Substitutions in a minibinder against a DUF7674 family protein

The target is a DUF7674 family protein from Alphaproteobacteria, possibly a single domain of it.

Target sequence: MSAINISFCCHLAFIFPELLSLLEEHLKDNTGEILPHLLMYDYCQLVSNDLGNRPWHKELLHTLEKIYSETDDDISNLIAVSFIESIHFTNDLDNKYTSLLGPKLLKHYNLVFKGYKT

Starting minibinder: SRRERITAVFLEAGEIVDESQSDEARERVKRLIAEAVEQADPPEVDVLRILLAALLRAIAGEGEDEEELARLEERIRRLSEDGRFVFLAERRQ

Backbone model:
């Protein structure tokens, strides 16, 4: 069970009201339960859609960077596995994510989507 | 600051439930979120209510959560002095 991940998904919707409708739809679709990995995936898809054209996208990615650590904590794993690894990769998104992700998240993004670099 | 205190509530609540799924943990989470609600703007109250509901479901299981949630929603509605706190109930219509 991962109550801290549930709290983090709600925390993001507290900071970014633009996520609230996704959170409400998630609850409706899942009988009032929060499934953090599924919800974080949906957050990722919303941010990736029209990436960079909404002011709050940059702020959200900055917030994830500040919270993310390479230690083995639940929130960082949720960010890595369900946000960064869920990015729907295209050439257009590659240029935008390279310019918007902070250094820790960009490192993980590159390992997942571009392979190891020397 | 007010926003920093409310922000800390999200992580503290999740940690309480992860450490213990007892009646004491339930009461601590309820108290913690109630204090945050006193300082929150109406949209923020909605997210805090969602958090409380989700954490209580994680502790108590599905059936027990709904009755306790209804009682808590009624208390929160009364505490929202300007009456604008009916906003989630109206959206269910």
């Amino acid at each position: 069970m991962s109550a801290i991940n549930i709290s983090f998904c709600c925390h993001l919707a507290f900071i970014f009201p633009e996520l609230l409708s996704l959170l409400e739809e998630h609850l409706k679709d899942n009988t009032g339960e929060i499934l953090p990995h599924l919800l974080m995936y949906d957050y990722c898809q919303l941010v990736s859609n029209d990436l960079g054209n909404r002011p709050w996208h940059k702020e959200l990615l900055h917030t994830l960077e500040k919270i993310y650590s390479e230690t083995d904590d639940d929130i960082s794993n949720l960010i890595a596995v369900s946000f960064i690894e869920s990015i729907h990769f295209t050439n257009d998104l590659d240029n935008k994510y390279t310019s918007l992700l902070g250094p820790k998240l960009l490192k993980h993004y590159n390992l997942v989507f571009k392979g190891y670099k020397t | 600051s007010r926003r920093e205190r409310i922000t800390a509530v999200f992580l503290e609540a999740g940690e309480i439930v992860d450490e213990s799924q007892s009646d004491e943990a339930r009461e601590r989470v309820k108290r913690l979120i109630a204090e945050a609600v006193e300082q929150a703007d109406p949209p923020e109250v909605d997210v805090l209510r969602i958090l409380l509901a989700a954490l209580l479901r994680a502790i108590a299981g599905e059936g027990e959560d709904e009755e306790e949630l209804a009682r808590l929603e009624e208390r929160i509605r009364r505490l929202s002095e300007d009456g604008r706190f009916v906003f989630l109930a109206e959206r269910r219509q």

Every structure and binding effect described here is a computed prediction, and none has been measured.

The first candidate combines G14H and D18E and is predicted to bind far worse than the starting design, its parent. In the parent's first helix, Gly14 makes a backbone hydrogen bond to target Ser7, and Asp18 hydrogen-bonds to the backbone of target Ala3 and Ile4. The candidate cannot be placed reliably on the target. Histidine may crowd a close approach, or the longer glutamate may overshoot its partners.

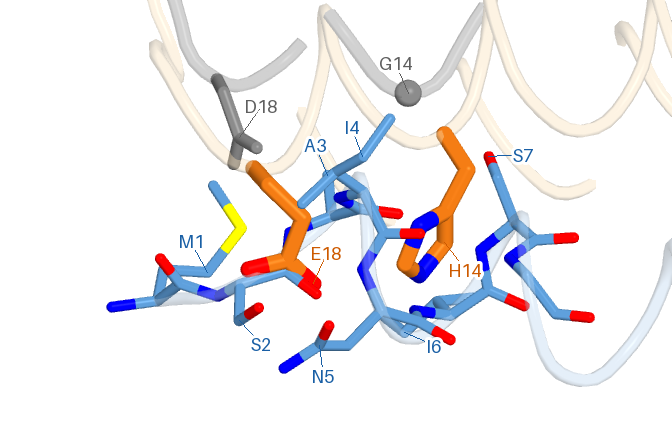
G14H and D18E on the parent's pose near target Ala3, Ile4 and Ser7, with old side chains gray, new ones orange and target residues blue. Dashes in these pictures mark polar contacts in a single prediction; some don't hold up in repeat predictions, and the text doesn't count them.

With G14L and A58F, the modelled interface deteriorates sharply. Binder Gly14 sits against target Ser7, while Ala58, in the third helix, touches target Met1. Both gain bulk, and no dependable binding arrangement emerges. A second setback involving position 14 suggests little room there, though neither test isolates it.

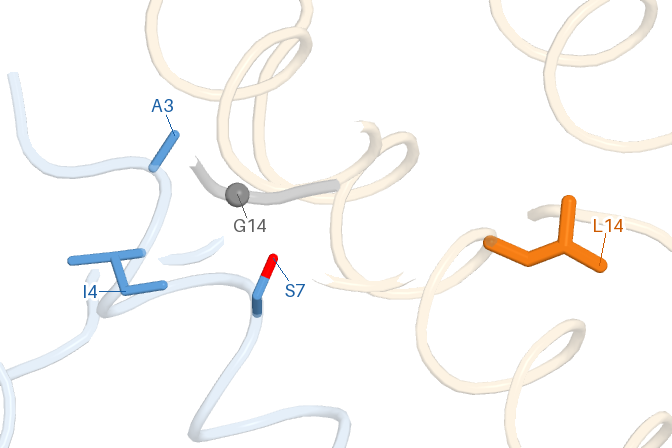
G14L overlaid on the parent's pose, with target Ala3, Ile4 and Ser7.

F10W is expected to hurt badly. Binder Phe10 nestles among target Cys10, His11 and Phe14, and its backbone hydrogen-bonds to target Ser7. With tryptophan, the binder's position becomes uncertain. This substitution comes alone, so the loss is its own; the larger ring system probably overfills the site.

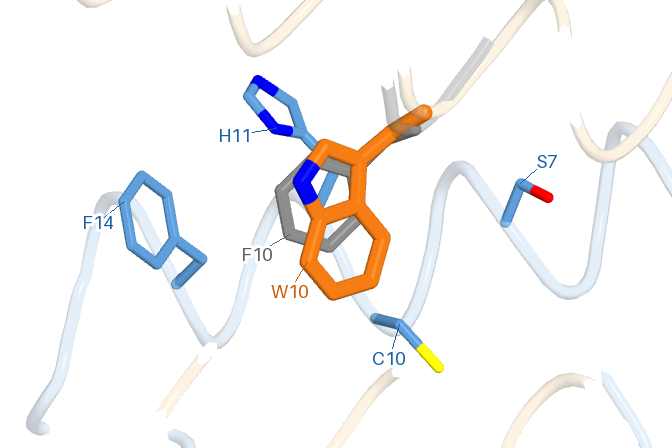
F10W beside target Ser7, Cys10, His11 and Phe14.

A candidate carrying I6F and I50F is expected to be a weaker binder. The parent's Ile6 rests against target Phe14, and its Ile50 against target Leu23 and Leu27. The new complex is too uncertain to interpret. Both positions stay hydrophobic, so shape is the likelier problem, with a rigid ring fitting less well at one or both.

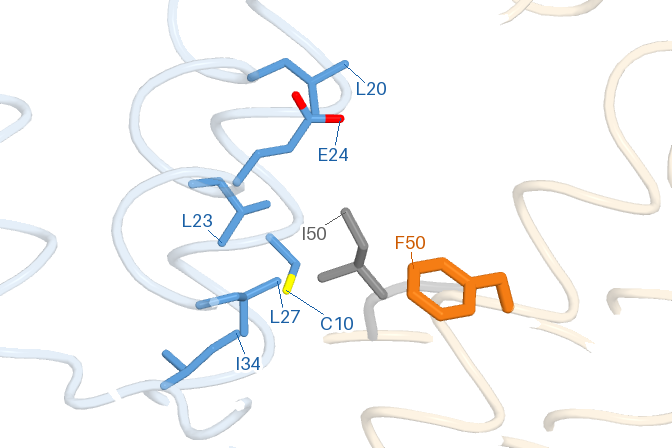
I50F on the parent's pose, near target Leu20, Leu23 and Leu27.

E44D with L55K is predicted to bind much worse, with no trustworthy placement. Binder Glu44 lies against target Phe14, and aspartate shortens its reach. Binder Leu55 covers target Ala3 and Ile6, so lysine brings a charge to a nonpolar patch. That seems the costlier change, but the pair cannot be separated.

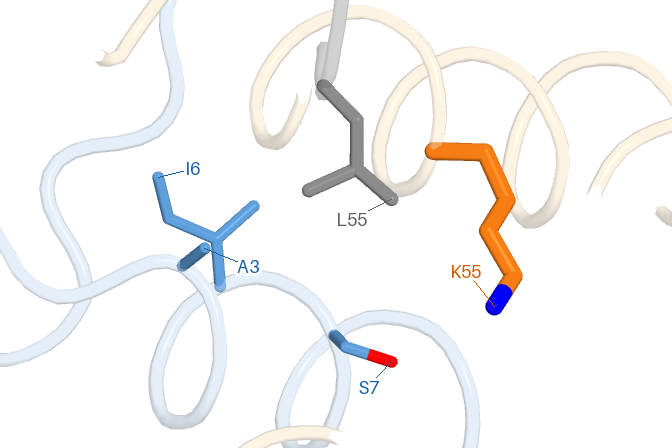
L55K next to target Ala3, Ile6 and Ser7.

The modelled interface improves with E90L. Neither glutamate nor leucine at this binder loop position touches the target consistently. The binder does settle differently, and its Leu11 gains contact with target Ser7, but the contacts offer no clear explanation for the gain. This candidate becomes the parent.

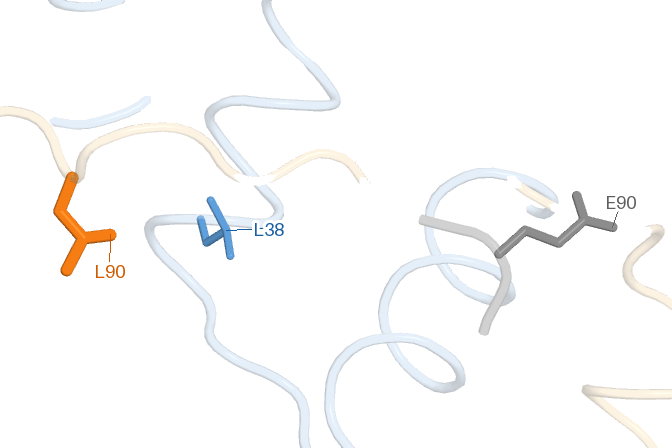
E90L, with the previous binder overlaid on the new pose and target Leu38 drawn.

R3H together with L11A is expected to hurt severely. Binder Arg3 leans on target Phe14 and hydrogen-bonds to its backbone, while Leu11 lies among target Ile4, Ser7, Phe8 and Ile75. The candidate finds no convincing pose. Histidine may fall short of the hydrogen bond, and alanine would leave much of the hydrophobic patch uncovered.

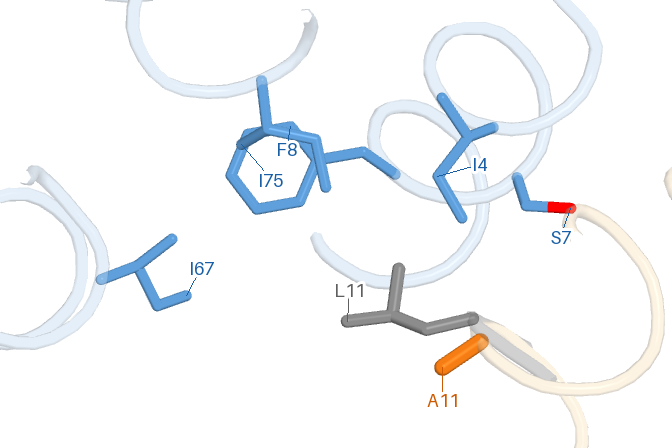
L11A with target Ile4, Ser7, Phe8 and Ile75.

Pairing L11D with E73Q gives what is expected to be a far weaker binder, again without a reliable placement. Glu73, in the binder's fourth helix, has no lasting target contact, so suspicion falls on position 11. Aspartate there would have to give up water to sit against target Ile4, Phe8 and Ile75, which cannot compensate its charge.

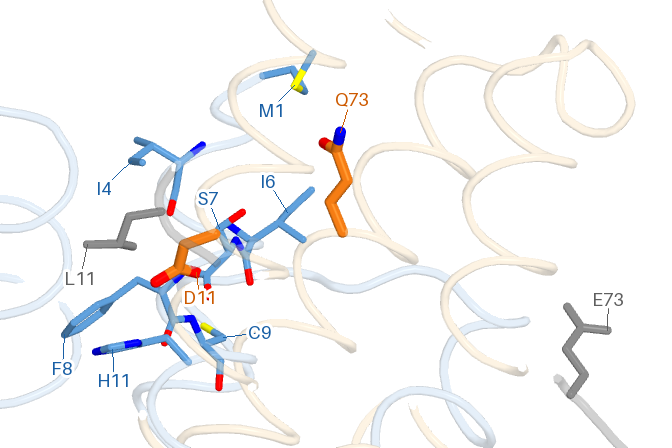
L11D and E73Q on the parent's pose, with target Ile4, Ser7, Phe8 and His11.

For R3Y plus L55K, the modelled interface deteriorates greatly and the binding geometry is unresolved. Tyrosine may not reproduce the bond from binder Arg3 to the backbone of target Phe14, and lysine again faces target Ala3 and Ile6. Both binder positions have now featured in two large losses, though never alone.

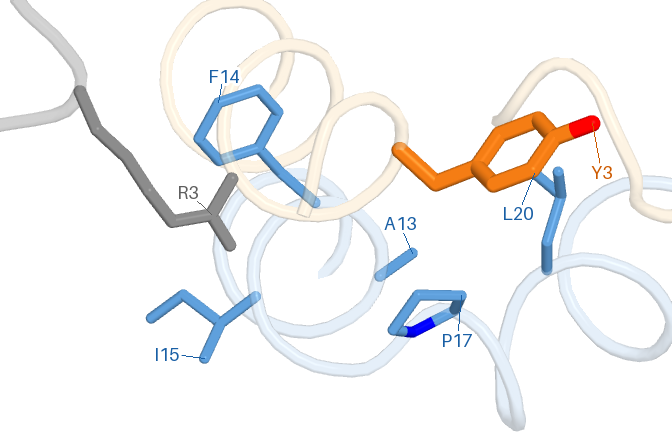
R3Y overlaid on the parent's pose, near target Ala13, Phe14 and Ile15.

L11F and D46R together are predicted to bind better. Binder Phe11 keeps leucine's contacts with target Ile4, Phe8 and Ile75, and exchanges Ser7 for His11. In the third helix, Asp46 had no regular partner, whereas Arg46 lies against target Leu20 and forms a salt bridge with target Glu24. As the binder repositions, its Phe87 also meets target Phe89. Fuller hydrophobic cover and a complementary charge could each contribute, and both substitutions pass into the new parent.

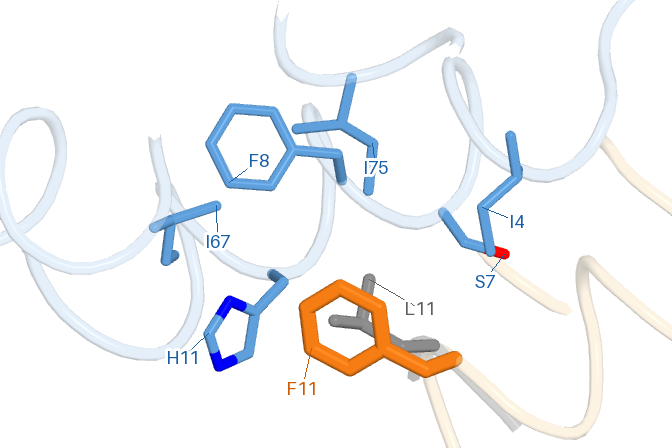
L11F among target Ile4, Phe8, His11 and Ile75.

R84T and F85Q leave predicted binding about the same. These binder loop positions have no persistent target contact before or after. The binder moves and its Phe87 leaves target Phe89, apparently at little cost. The parent is retained.

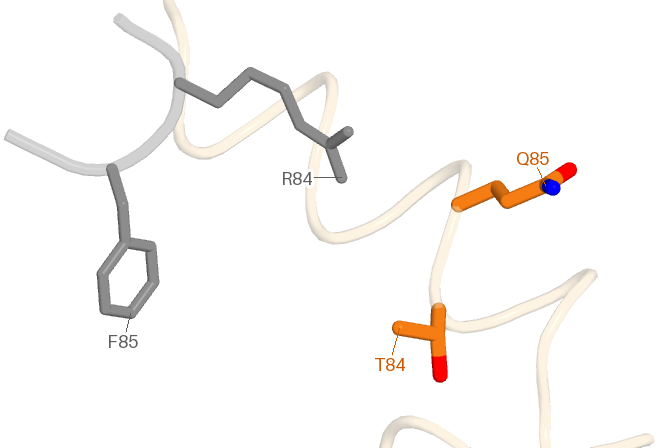
R84T and F85Q, with the parent overlaid on the new pose and no target residue near enough to draw.

On its own, L51M is expected to hurt. Methionine touches target Ser7 and Cys10 just as binder Leu51 does, although the overall placement changes. The contacts do not explain the loss; perhaps branched leucine fills this space better than a flexible, unbranched chain.

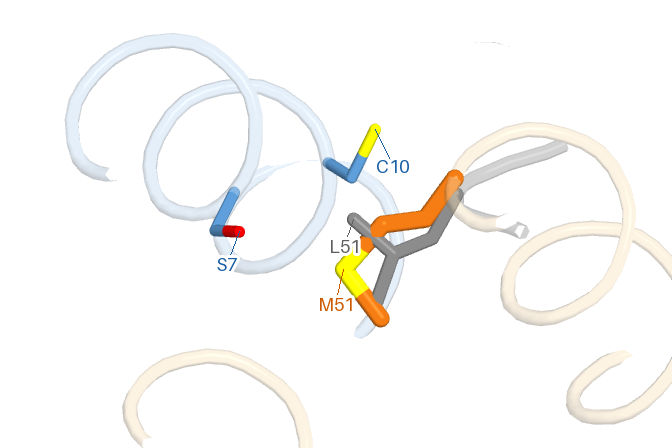
L51M against target Ser7 and Cys10.

The modelled interface is neither better nor worse with R75W. Arg75, in the binder's fourth helix, only grazes target Leu35, and tryptophan finds no consistent partner. Binder Phe87 again parts from target Phe89 as the pose adjusts. A large hydrophobic side chain seems to offer little without a surface to cover.

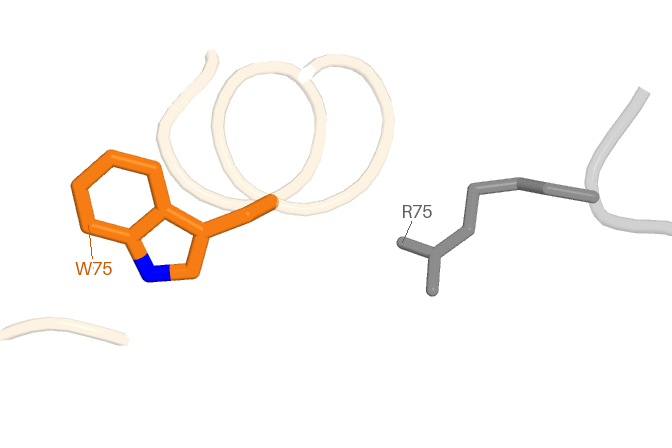
R75W, with the parent laid onto the new pose and no target residue within drawing range.

T7D with R75Y is expected to bind about as well as the parent. Binder Asp7 preserves both the hydrogen bond and the close contact that Thr7 makes with target His11, while Tyr75 does not engage the target. The binder shifts and loses its Phe87 contact. Position 7 appears to tolerate an acid, and the parent stays.

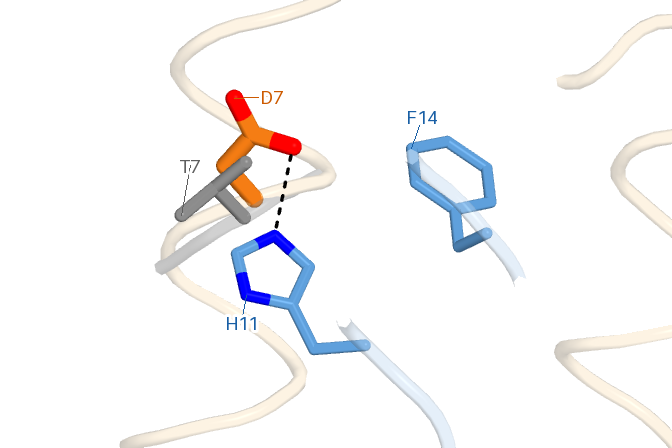
T7D beside target His11 and Phe14.

The combination of F11Y and D18S is predicted to bind far worse. In an altered pose, binder Tyr11 hydrogen-bonds to target His11 but gives up Ile4, Phe8 and Ile75. Binder Ser18 merely touches target Ile4, losing aspartate's hydrogen bonds to the backbone of Ala3 and Ile4. Removing a negative charge near target Asp74 evidently does not make up for this. Either the lost hydrophobic cover or the lost backbone bonds could account for the decline.

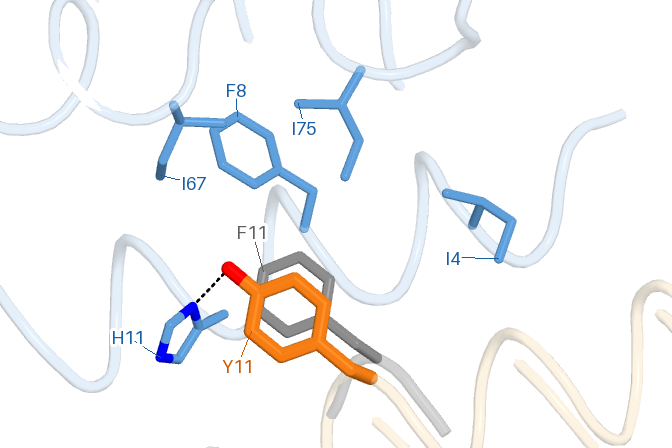
F11Y with target Ile4, Phe8, His11 and Ile75.

R92E makes no appreciable difference to the modelled interface. Neither side chain, near the binder's C-terminus, holds a contact with the target, which probably explains why reversing the charge matters so little. The pose drifts and binder Phe87 loses target Phe89, once more without evident penalty.

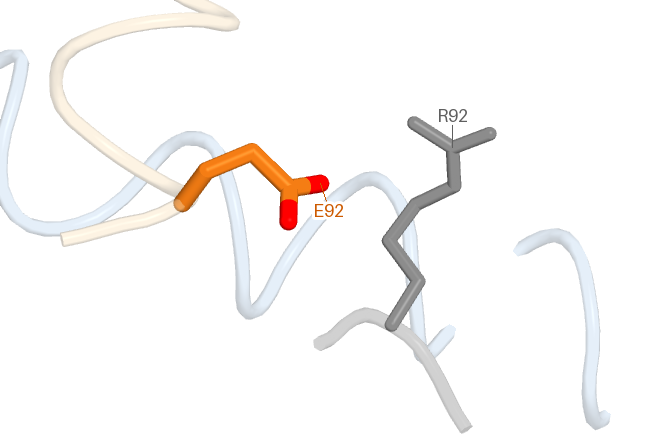
R92E, with the parent overlaid on the new pose and no target residue close enough to show.

G14Y and R92A yield what is expected to be a much weaker binder, with no credible placement. Binder position 92 lies off the interface and has just tolerated a charge reversal, so tyrosine at 14 is the likely cause. As with histidine and leucine, its side chain probably obstructs the close approach that lets binder Gly14 bond to target Ser7.

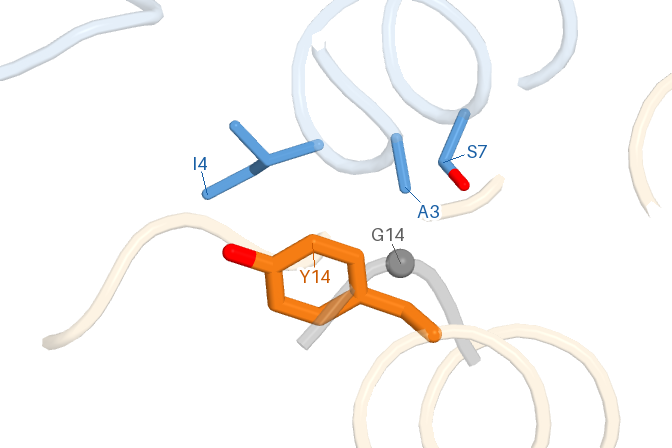
G14Y near target Ala3, Ile4 and Ser7.

With T7E and A58F, the modelled interface improves. Binder Glu7 keeps the hydrogen bond to target His11 and also reaches Phe14. Where Ala58 only brushed target Met1, Phe58 spreads across Met1, Ser2, Ala3 and Ile6. Elsewhere, binder Arg57 gains a bond to the backbone of target Gly32, and binder Leu72 and Leu79 meet target Leu38 and Tyr41, respectively, while the Phe87 contact goes. Neither substitution can claim the gain alone, but the result suggests that G14L caused the earlier loss in which A58F took part. Both are kept.

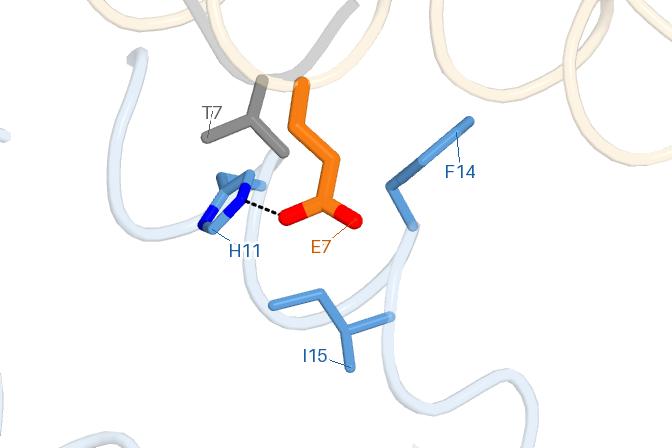
T7E alongside target His11, Phe14 and Ile15.

That candidate is the best overall. It carries T7E, L11F, D46R, A58F and E90L, has a confidently modelled interface, and is predicted to bind far better than the starting design.

Final minibinder: SRRERIEAVFFEAGEIVDESQSDEARERVKRLIAEAVEQADPPEVRVLRILLAALLRFIAGEGEDEEELARLEERIRRLSEDGRFVFLALRRQ

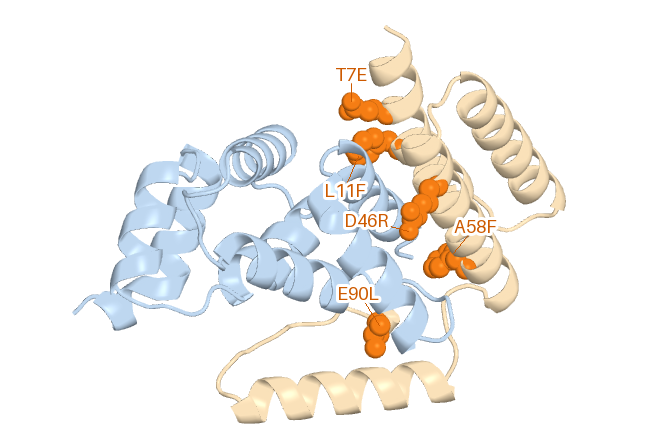
The final complex, with the target pale blue, the binder pale orange and side chains that differ from the start as orange spheres.

For this target, the predictions favor a close fit from the binder's first and third helices. In the first, they favor Phe10 against target Cys10, His11 and Phe14, and a hydrophobic residue at 11, phenylalanine in the best design, over target Ile4, Phe8 and Ile75. Position 7 suits a hydrogen-bonding partner for target His11, with glutamate adding reach. Gly14 seems best left without a side chain, and Asp18 kept for its bonds to the target backbone. Arg3 and Ile6 flank target Phe14.

In the third helix, the predictions favor Arg46 opposite target Glu24, branched aliphatic residues at 50, 51 and 55, and Phe58 over the target's N-terminus. The binder's fourth helix adds contacts with target Leu38 and Tyr41, and its Arg75 pairs with target Asp42 in the final model, although replacing that arginine in an earlier parent changed little. Leu90 is favored for reasons that remain unclear, while binder positions 84, 85 and 92 appear tolerant.

The predictions argue most directly against tryptophan at binder position 10 and methionine at 51, each tested alone. Paired substitutions also warn against bulk at 14, small or polar residues at 11, lysine at 55, rings at 6 and 50, and replacing Arg3 or Asp18.